# A nanobody at the surface of a RimJ/RimL acetyltransferase

A glutamate on a β-strand lends its charge to a site that spans sheet, loops and neighbouring helices. It belongs to the target, a RimJ/RimL family protein N-acetyltransferase from Cytophagales.

Target sequence: MTVIKLRPYRREDAENLVRYANNPGVTRGVRDSFPSPYTSADAQVWIAQCLEEPAASRQLNRAITLADELIGGIGVIPNGDVFRYSAEVGYWLGEPFWGQGYASDALRQITALAFAQTDLHRLYAGVFAFNQASMRVLEKAGYHREAIHQSAVYKEGQFWDEHLFVKFRG

Starting nanobody: EVQLVESGGGLVQAGGSLRLSCAASGSTFSRYMMRWYRQAPGKQRELVASIYRNGVISYVDSVKGRFTISRDNAENTLYLQMNSLKPEDTAVYYCWDLENMFGGGSYWGQGTQVTVSS

The two are predicted to dock like this:
Amino acid sequence: MTVIKLRPYRREDAENLVRYANNPGVTRGVRDSFPSPYTSADAQVWIAQCLEEPAASRQLNRAITLADELIGGIGVIPNGDVFRYSAEVGYWLGEPFWGQGYASDALRQITALAFAQTDLHRLYAGVFAFNQASMRVLEKAGYHREAIHQSAVYKEGQFWDEHLFVKFRG
Amino acid sequence: EVQLVESGGGLVQAGGSLRLSCAASGSTFSRYMMRWYRQAPGKQRELVASIYRNGVISYVDSVKGRFTISRDNAENTLYLQMNSLKPEDTAVYYCWDLENMFGGGSYWGQGTQVTVSS
Repeated sequence: MTVIKLRPYRREDAENLVRYANNPGVTRGVRDSFPSPYTSADAQVWIAQCLEEPAASRQLNRAITLADELIGGIGVIPNGDVFRYSAEVGYWLGEPFWGQGYASDALRQITALAFAQTDLHRLYAGVFAFNQASMRVLEKAGYHREAIHQSAVYKEGQFWDEHLFVKFRG
Repeated sequence: EVQLVESGGGLVQAGGSLRLSCAASGSTFSRYMMRWYRQAPGKQRELVASIYRNGVISYVDSVKGRFTISRDNAENTLYLQMNSLKPEDTAVYYCWDLENMFGGGSYWGQGTQVTVSS
């Protein structure tokens, strides 16, 4: 069984990024700010900013890869001020790769990386109520549902709850 | 969608100062970072300064110690204080905003001209 690997983005990832991110199934489960349609220009801008991240930002942005080919993206984005030991986690995975345990594996890897390389204490992810698969992915990666934010999301012409999942250091 | 409007550019003598502003509208809560870029005539657009969600700041070496990036979250405004300006700083300055942490969703302002005379 082929094992996924997280690595920094490369400019050569742009083609696969467009191929897999430009998919309504992928964009349905993410915020409206995620480009749709997803273009080559979007990919180039995203990869460039990832390559320019200073270590001091404590942001972790990684390509999810299979045999060195990009199949998705995953990241950890720290908060500031009183929330400085918390960070938002998010991921997306190309539709052909769903249902094979890759997303849970990517989450386990980025979680371990974050706790090894940063002073973060709390990682959290919000999941739209209709996205049951993502909730199972988070649970398999050792995250637990902490809260439900009622009617917090407007998508596809209606309101949805947001389910908040968390994992703590230790 | 997010819209960015820059202001504060103009003509200034070398050694002078200018303060650029970038007023952002639309969603600012999911903002992951903001940046200033600049583009001199005949040159490629270059990064000048970045400010991240957690408040970390970085600068390109050529402006370190002279430029200061800051953000007012209550007013949804990004600033660039430019001191000790040099003719080499002449460029159109662009505000840039990243609204999604996993694939992009970036927005550009229309730019504001800064001209530094010798």

All structures and binding outcomes were computed, and none was tested by experiment. Numbering runs sequentially along each chain rather than by an antibody scheme. Each candidate carried swaps in the binder and was compared with the parent sequence, the best design up to that point.

## CDR2 and its neighbouring loops

The first candidate carried Arg53Trp. The binder's arginine had formed a salt bridge with target Glu88 and rested against Ile77, close to the like charge of target Arg31. The predicted effect on binding was strongly unfavorable. No reliable pose emerged, perhaps because a bulky, neutral ring could not replace the charge pairing.

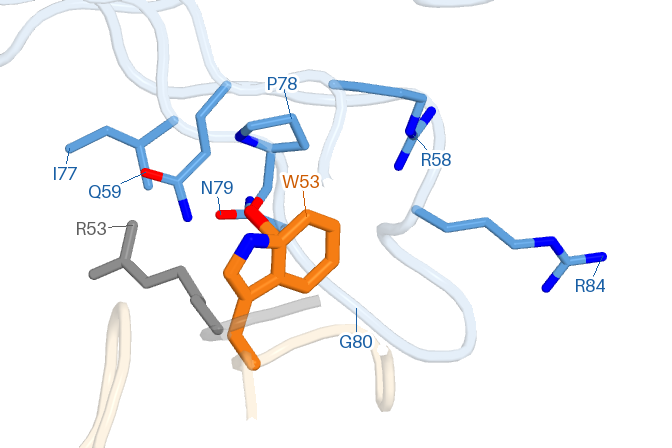
Arg53Trp near target Ile77, Pro78 and Asn79, with the old side chain gray, the new one orange and target residues blue. Each close-up shows one of several predicted models, with close polar atoms joined by dashes; some don't hold up in repeat predictions, and the text doesn't count them.

Asn54Ile replaced a residue that hydrogen-bonded to the backbone of target Ser57 and lay against Pro78 and Asn79. With this swap, the binder was predicted to bind far less tightly. Its placement became uncertain, plausibly because isoleucine is branched and its side chain cannot hydrogen-bond.

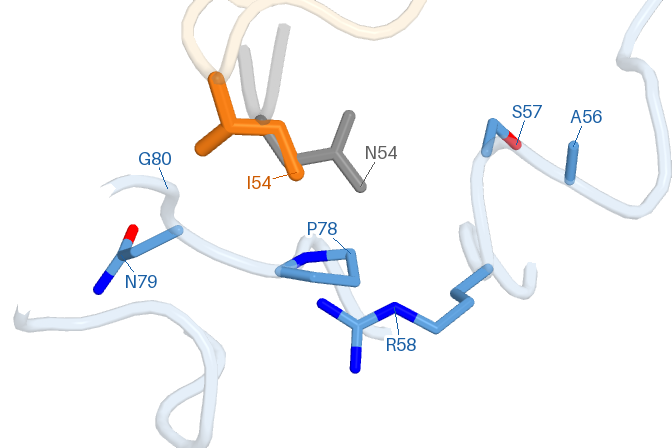
Asn54Ile, laid onto the earlier design's pose, beside target Ser57, Pro78 and Asn79.

Tyr52Leu removed a ring that touched target Pro54, Ser57 and Gln59. The swap hurt predicted binding. Leucine reached only Ser57, and binder Asn100 lost contact with target Phe34. The smaller side chain probably covered too little of this surface.

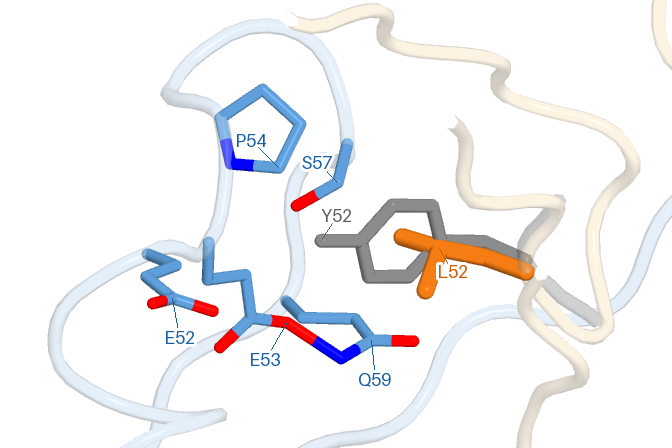
Tyr52Leu with target Pro54, Ser57 and Gln59.

In CDR3, Glu99His changed a residue whose backbone hydrogen-bonded to target Ser33. Predicted binding was essentially unchanged, and the parent sequence was retained. Histidine kept that bond, as might be expected of a main-chain contact, while binder Arg53 gained one to target Asn79.

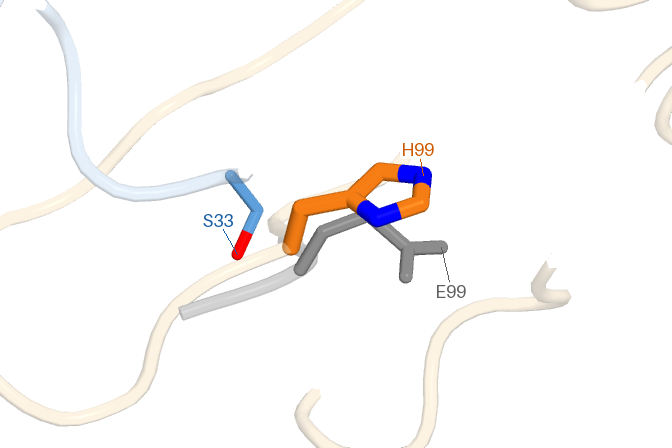
Glu99His beside target Ser33.

Tyr52Phe and Arg53Phe together altered the ring lying on target Pro54, Ser57 and Gln59 and the arginine paired with Glu88. Their computed effect was unfavorable for binding. Phe52 touched target Glu53 and Gln59, while Phe53 kept Ile77 without the salt bridge. The missing charge was a likely cause, although the lost hydroxyl may also have mattered.

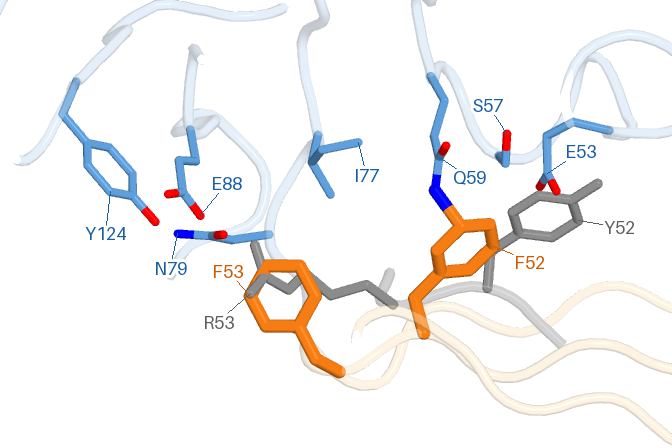
Tyr52Phe and Arg53Phe among target Glu53, Gln59, Ile77 and Glu88.

The next candidate combined Ser30Gly with Val56Tyr. The serine had grazed target Arg31, and the valine had rested on Ala56 and Ser57. In the model, this binder appeared to bind more tightly, and it became the parent sequence. Gly30 made no persistent contact, whereas Tyr56 extended the valine's coverage to target Pro54. Binder Arg53 gained hydrogen bonds to target Asn79 and Tyr124. A ring lying against proline offered a plausible explanation, but neither swap was tested alone.

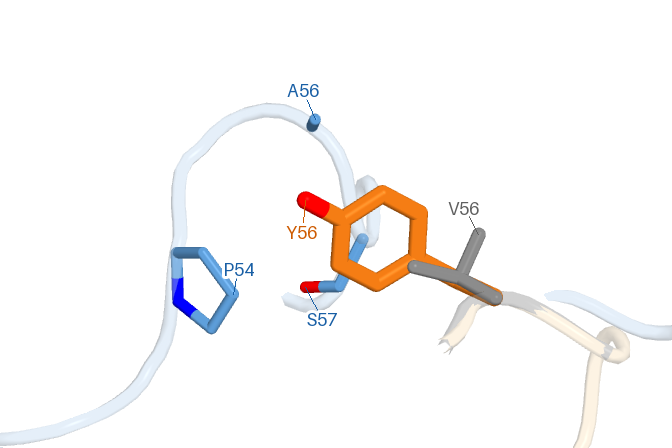
Val56Tyr with target Pro54, Ala56 and Ser57.

Asn54His returned to the asparagine held between the target's Ser57 backbone, Pro78 and Asn79. The swap was predicted to hurt binding. Histidine preserved these contacts and added Gln59, but binder Tyr52 lost target Pro54, and binder Arg53 lost its bond to Tyr124. Hydrogen bonding alone seemed insufficient here, and the larger ring may have displaced its neighbours.

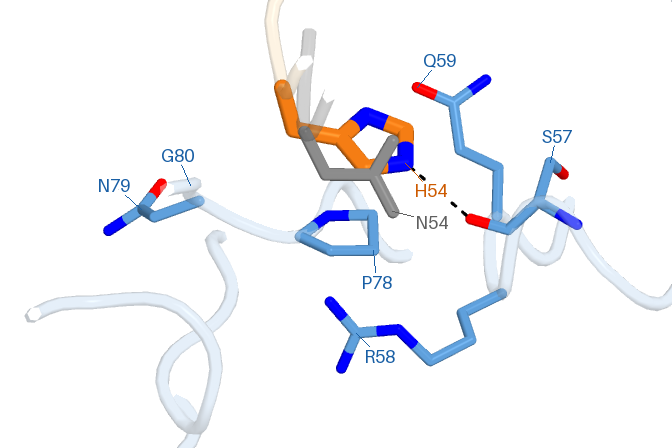
Asn54His among target Ser57, Gln59, Pro78 and Asn79.

## Around the target's aromatic patch

Tyr56Leu and Gly103Val changed the ring covering target Pro54, Ala56 and Ser57 and a glycine whose backbone bonded to Tyr38. Predicted binding was greatly weakened relative to the parent sequence. The binder could not be placed with confidence. Lost aromatic coverage, crowding by the branched valine, or both could have been responsible.

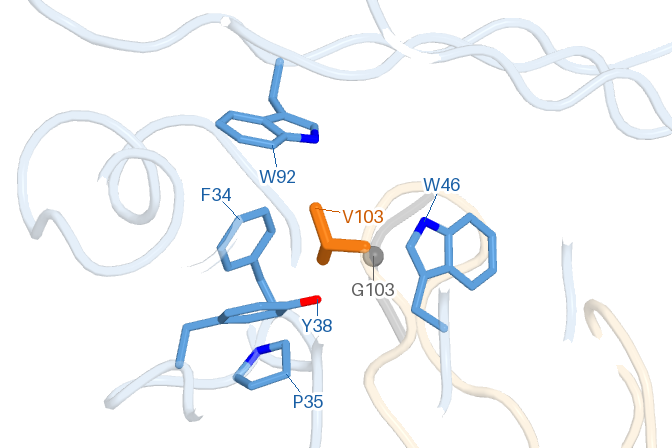
Gly103Val near target Phe34, Tyr38, Trp46 and Trp92.

Gly103Leu altered the same Tyr38-bonded glycine on its own. The predicted effect was neutral, and the swap was not carried forward. Leucine kept the backbone bond and reached target Ala21, Phe34 and Trp92. Binder Glu99 gained a salt bridge with target Arg31, but binder Asn100 lost its hold on Ser33. There appeared to be room for a side chain, with gains and losses perhaps cancelling.

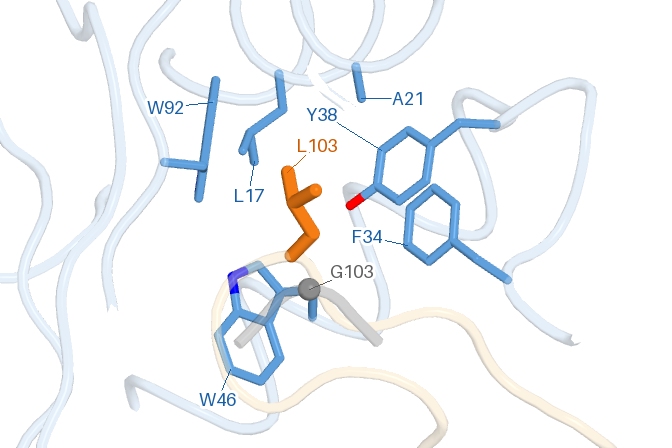
Gly103Leu among target Ala21, Phe34, Tyr38 and Trp92.

Met33Ala and Leu98Asn replaced a methionine that brushed target Gln49 and a leucine that lay against Trp46 and Gln49. The binder was predicted to bind about as tightly, so the parent sequence stood. Ala33 had no lasting contact and Asn98 only faint ones, while binder Phe102 gained a backbone bond to target Trp92. Either the original contacts contributed little or adjustments elsewhere compensated.

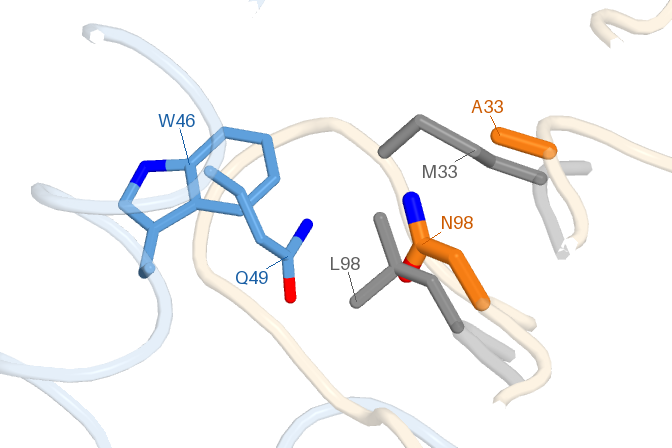
Met33Ala and Leu98Asn opposite target Trp46 and Gln49.

Back in CDR2, Arg53Ser and Asn54Phe replaced the partners of target Glu88 and the Ser57 backbone. The pair badly hurt predicted binding. No dependable pose remained. Losing the charge and the small polar side chain was consistent with earlier results at both positions, though their shares could not be separated.

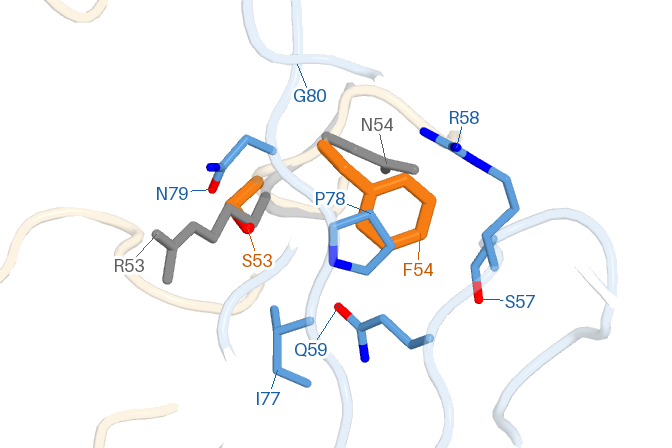
Arg53Ser and Asn54Phe, laid onto the earlier design's pose, near target Ser57, Ile77, Pro78 and Asn79.

Gly104Val added a side chain where the binder only skimmed target Ser33, Pro35 and Trp46. Computed binding was much weaker than for the parent sequence. Valine met target Phe34 and Tyr38, but binder Phe102 lost Gly75, Ile77 and Glu88. Glycine's small size or flexibility probably allowed the loop to seat that phenylalanine on the sheet.

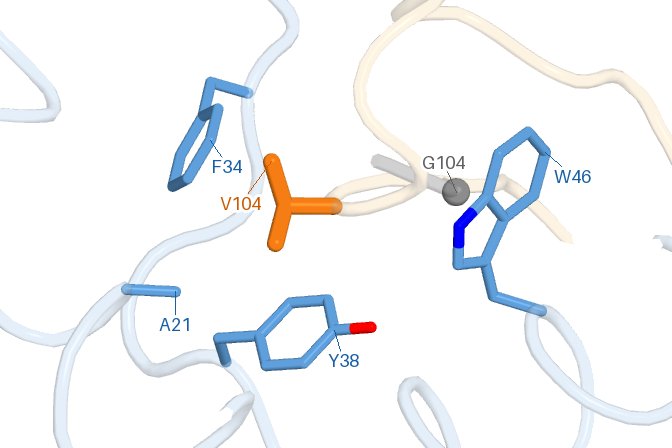
Gly104Val with target Phe34, Tyr38 and Trp46.

## The sheet face and the adjoining helix

Met101Pro replaced a CDR3 methionine that, in this parent sequence, leaned on target Ile77. The predicted effect was favorable for binding, and the swap was carried forward. Proline kept that contact, while binder Arg53 exchanged its bond to target Tyr124 for one to the Ile77 backbone. The contacts did not clearly explain the gain, but proline may have stiffened the loop in a suitable shape.

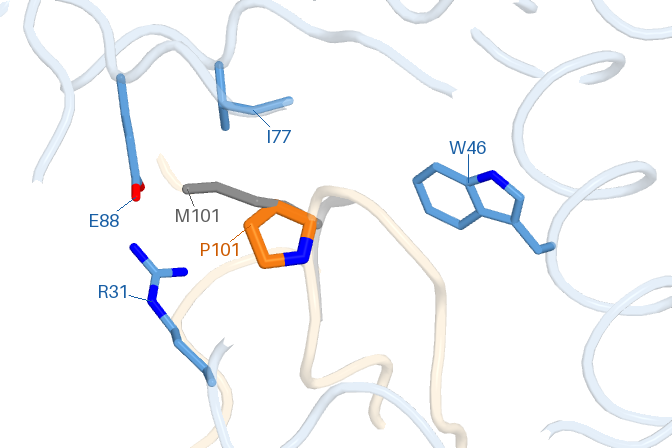
Met101Pro near target Arg31, Trp46, Ile77 and Glu88.

Ile57Thr and Phe102Pro changed an isoleucine with no regular target contact and a ring spread over target Gly75, Ile77, Glu88, Val89 and Gly90. In the model, the binder appeared to bind just as tightly, and neither swap was kept. Thr57 stayed clear of the target. Pro102 shifted onto target Gly73, Ile74, Gly90 and Tyr91, with backbone bonds to Tyr9 and Trp46. This alternative seating may have made up for the missing aromatic ring.

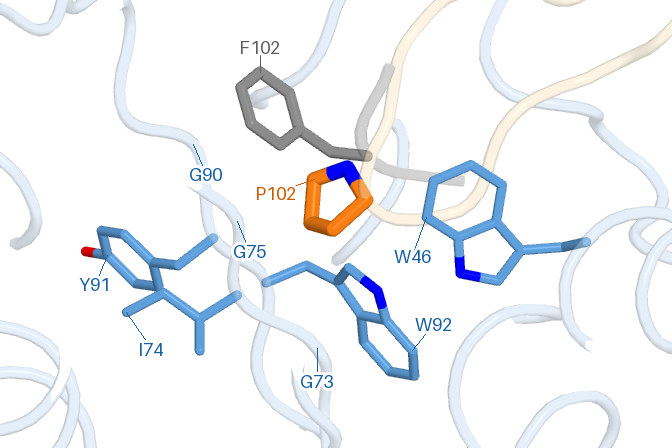
Phe102Pro among target Trp46, Gly73, Ile74, Gly90 and Tyr91.

Met33Gly and Phe102Lys removed the methionine touching target Gln49 and the same sheet-facing ring. Together they were predicted to hurt binding. Gly33 made no stable contact, and Lys102 lay against target Val30, Gly90 and Tyr91, with a backbone bond to Trp92. Binder Arg53 and Asn100 lost hydrogen bonds to target Ile77 and Ser33, respectively. An unpaired charge in largely nonpolar surroundings may have been costly, as may a looser CDR1.

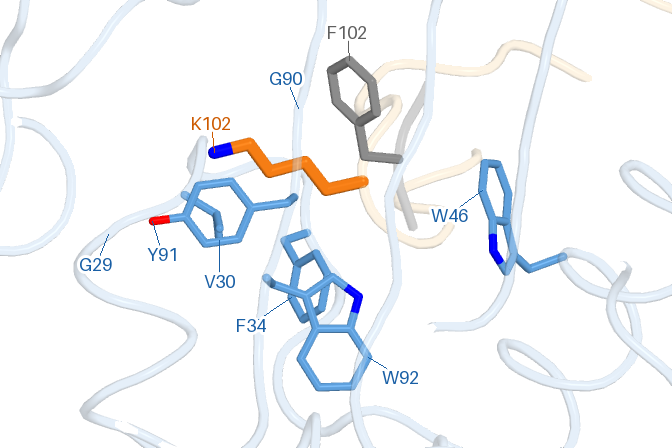
Phe102Lys among target Val30, Gly90, Tyr91 and Trp92.

Arg35Lys changed a CDR1 arginine that formed a salt bridge with target Glu52. Predicted binding improved relative to the parent sequence, and the swap was adopted. Lysine hydrogen-bonded to target Gln49 instead, and binder Tyr52 gained a bond to the same glutamine. The slimmer side chain may have allowed a better polar fit against the helix, outweighing the lost salt bridge.

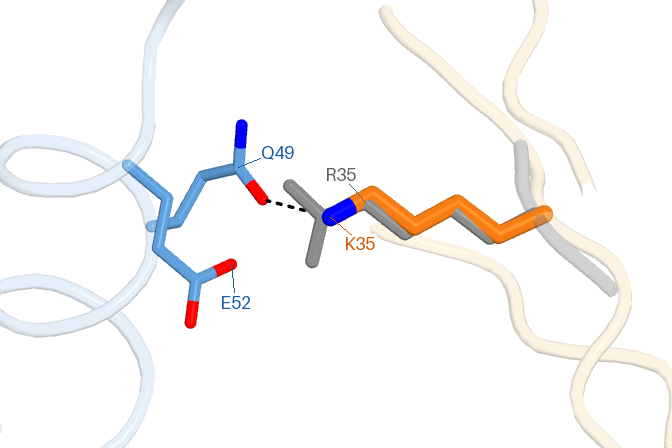
Arg35Lys with target Gln49 and Glu52.

## The interface as a whole

The best design carried Ser30Gly, Arg35Lys, Val56Tyr and Met101Pro. Its interface was modelled with confidence, and its predicted binding was far better than that of the starting nanobody.

Final sequence: EVQLVESGGGLVQAGGSLRLSCAASGSTFGRYMMKWYRQAPGKQRELVASIYRNGYISYVDSVKGRFTISRDNAENTLYLQMNSLKPEDTAVYYCWDLENPFGGGSYWGQGTQVTVSS

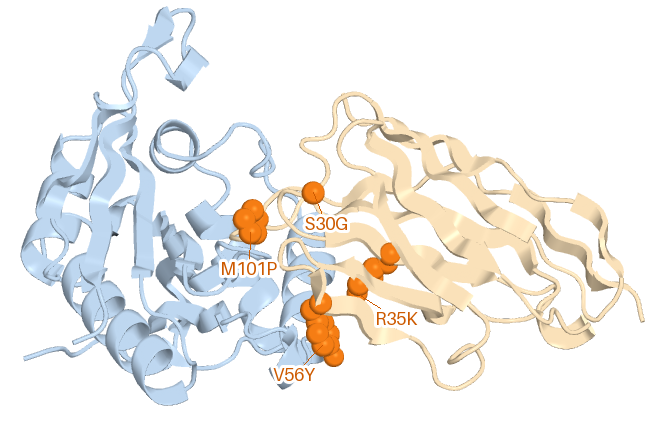
The final complex, with the target pale blue, the binder pale orange and the side chains that differ from the start as orange spheres.

The predictions favored a CDR2 with arginine at 53 to pair with target Glu88, and a small, polar asparagine at 54 for the Ser57 backbone. They favored tyrosines at 52 and 56 over the target's Pro54–Gln59 stretch, although the evidence for 56 came from paired swaps. Lysine was preferred at binder position 35, facing target Gln49.

In CDR3, they favored proline at 101 against target Ile77, a nonpolar ring at 102 on the sheet, and glycine at 104. Positions 99 and 103, which bonded through their backbones, tolerated histidine and leucine, respectively. The changes to avoid, by these predictions, were loss of the charge at 53, a larger or nonpolar residue at 54, leucine at 52, valine at 104 and, less certainly, lysine at 102.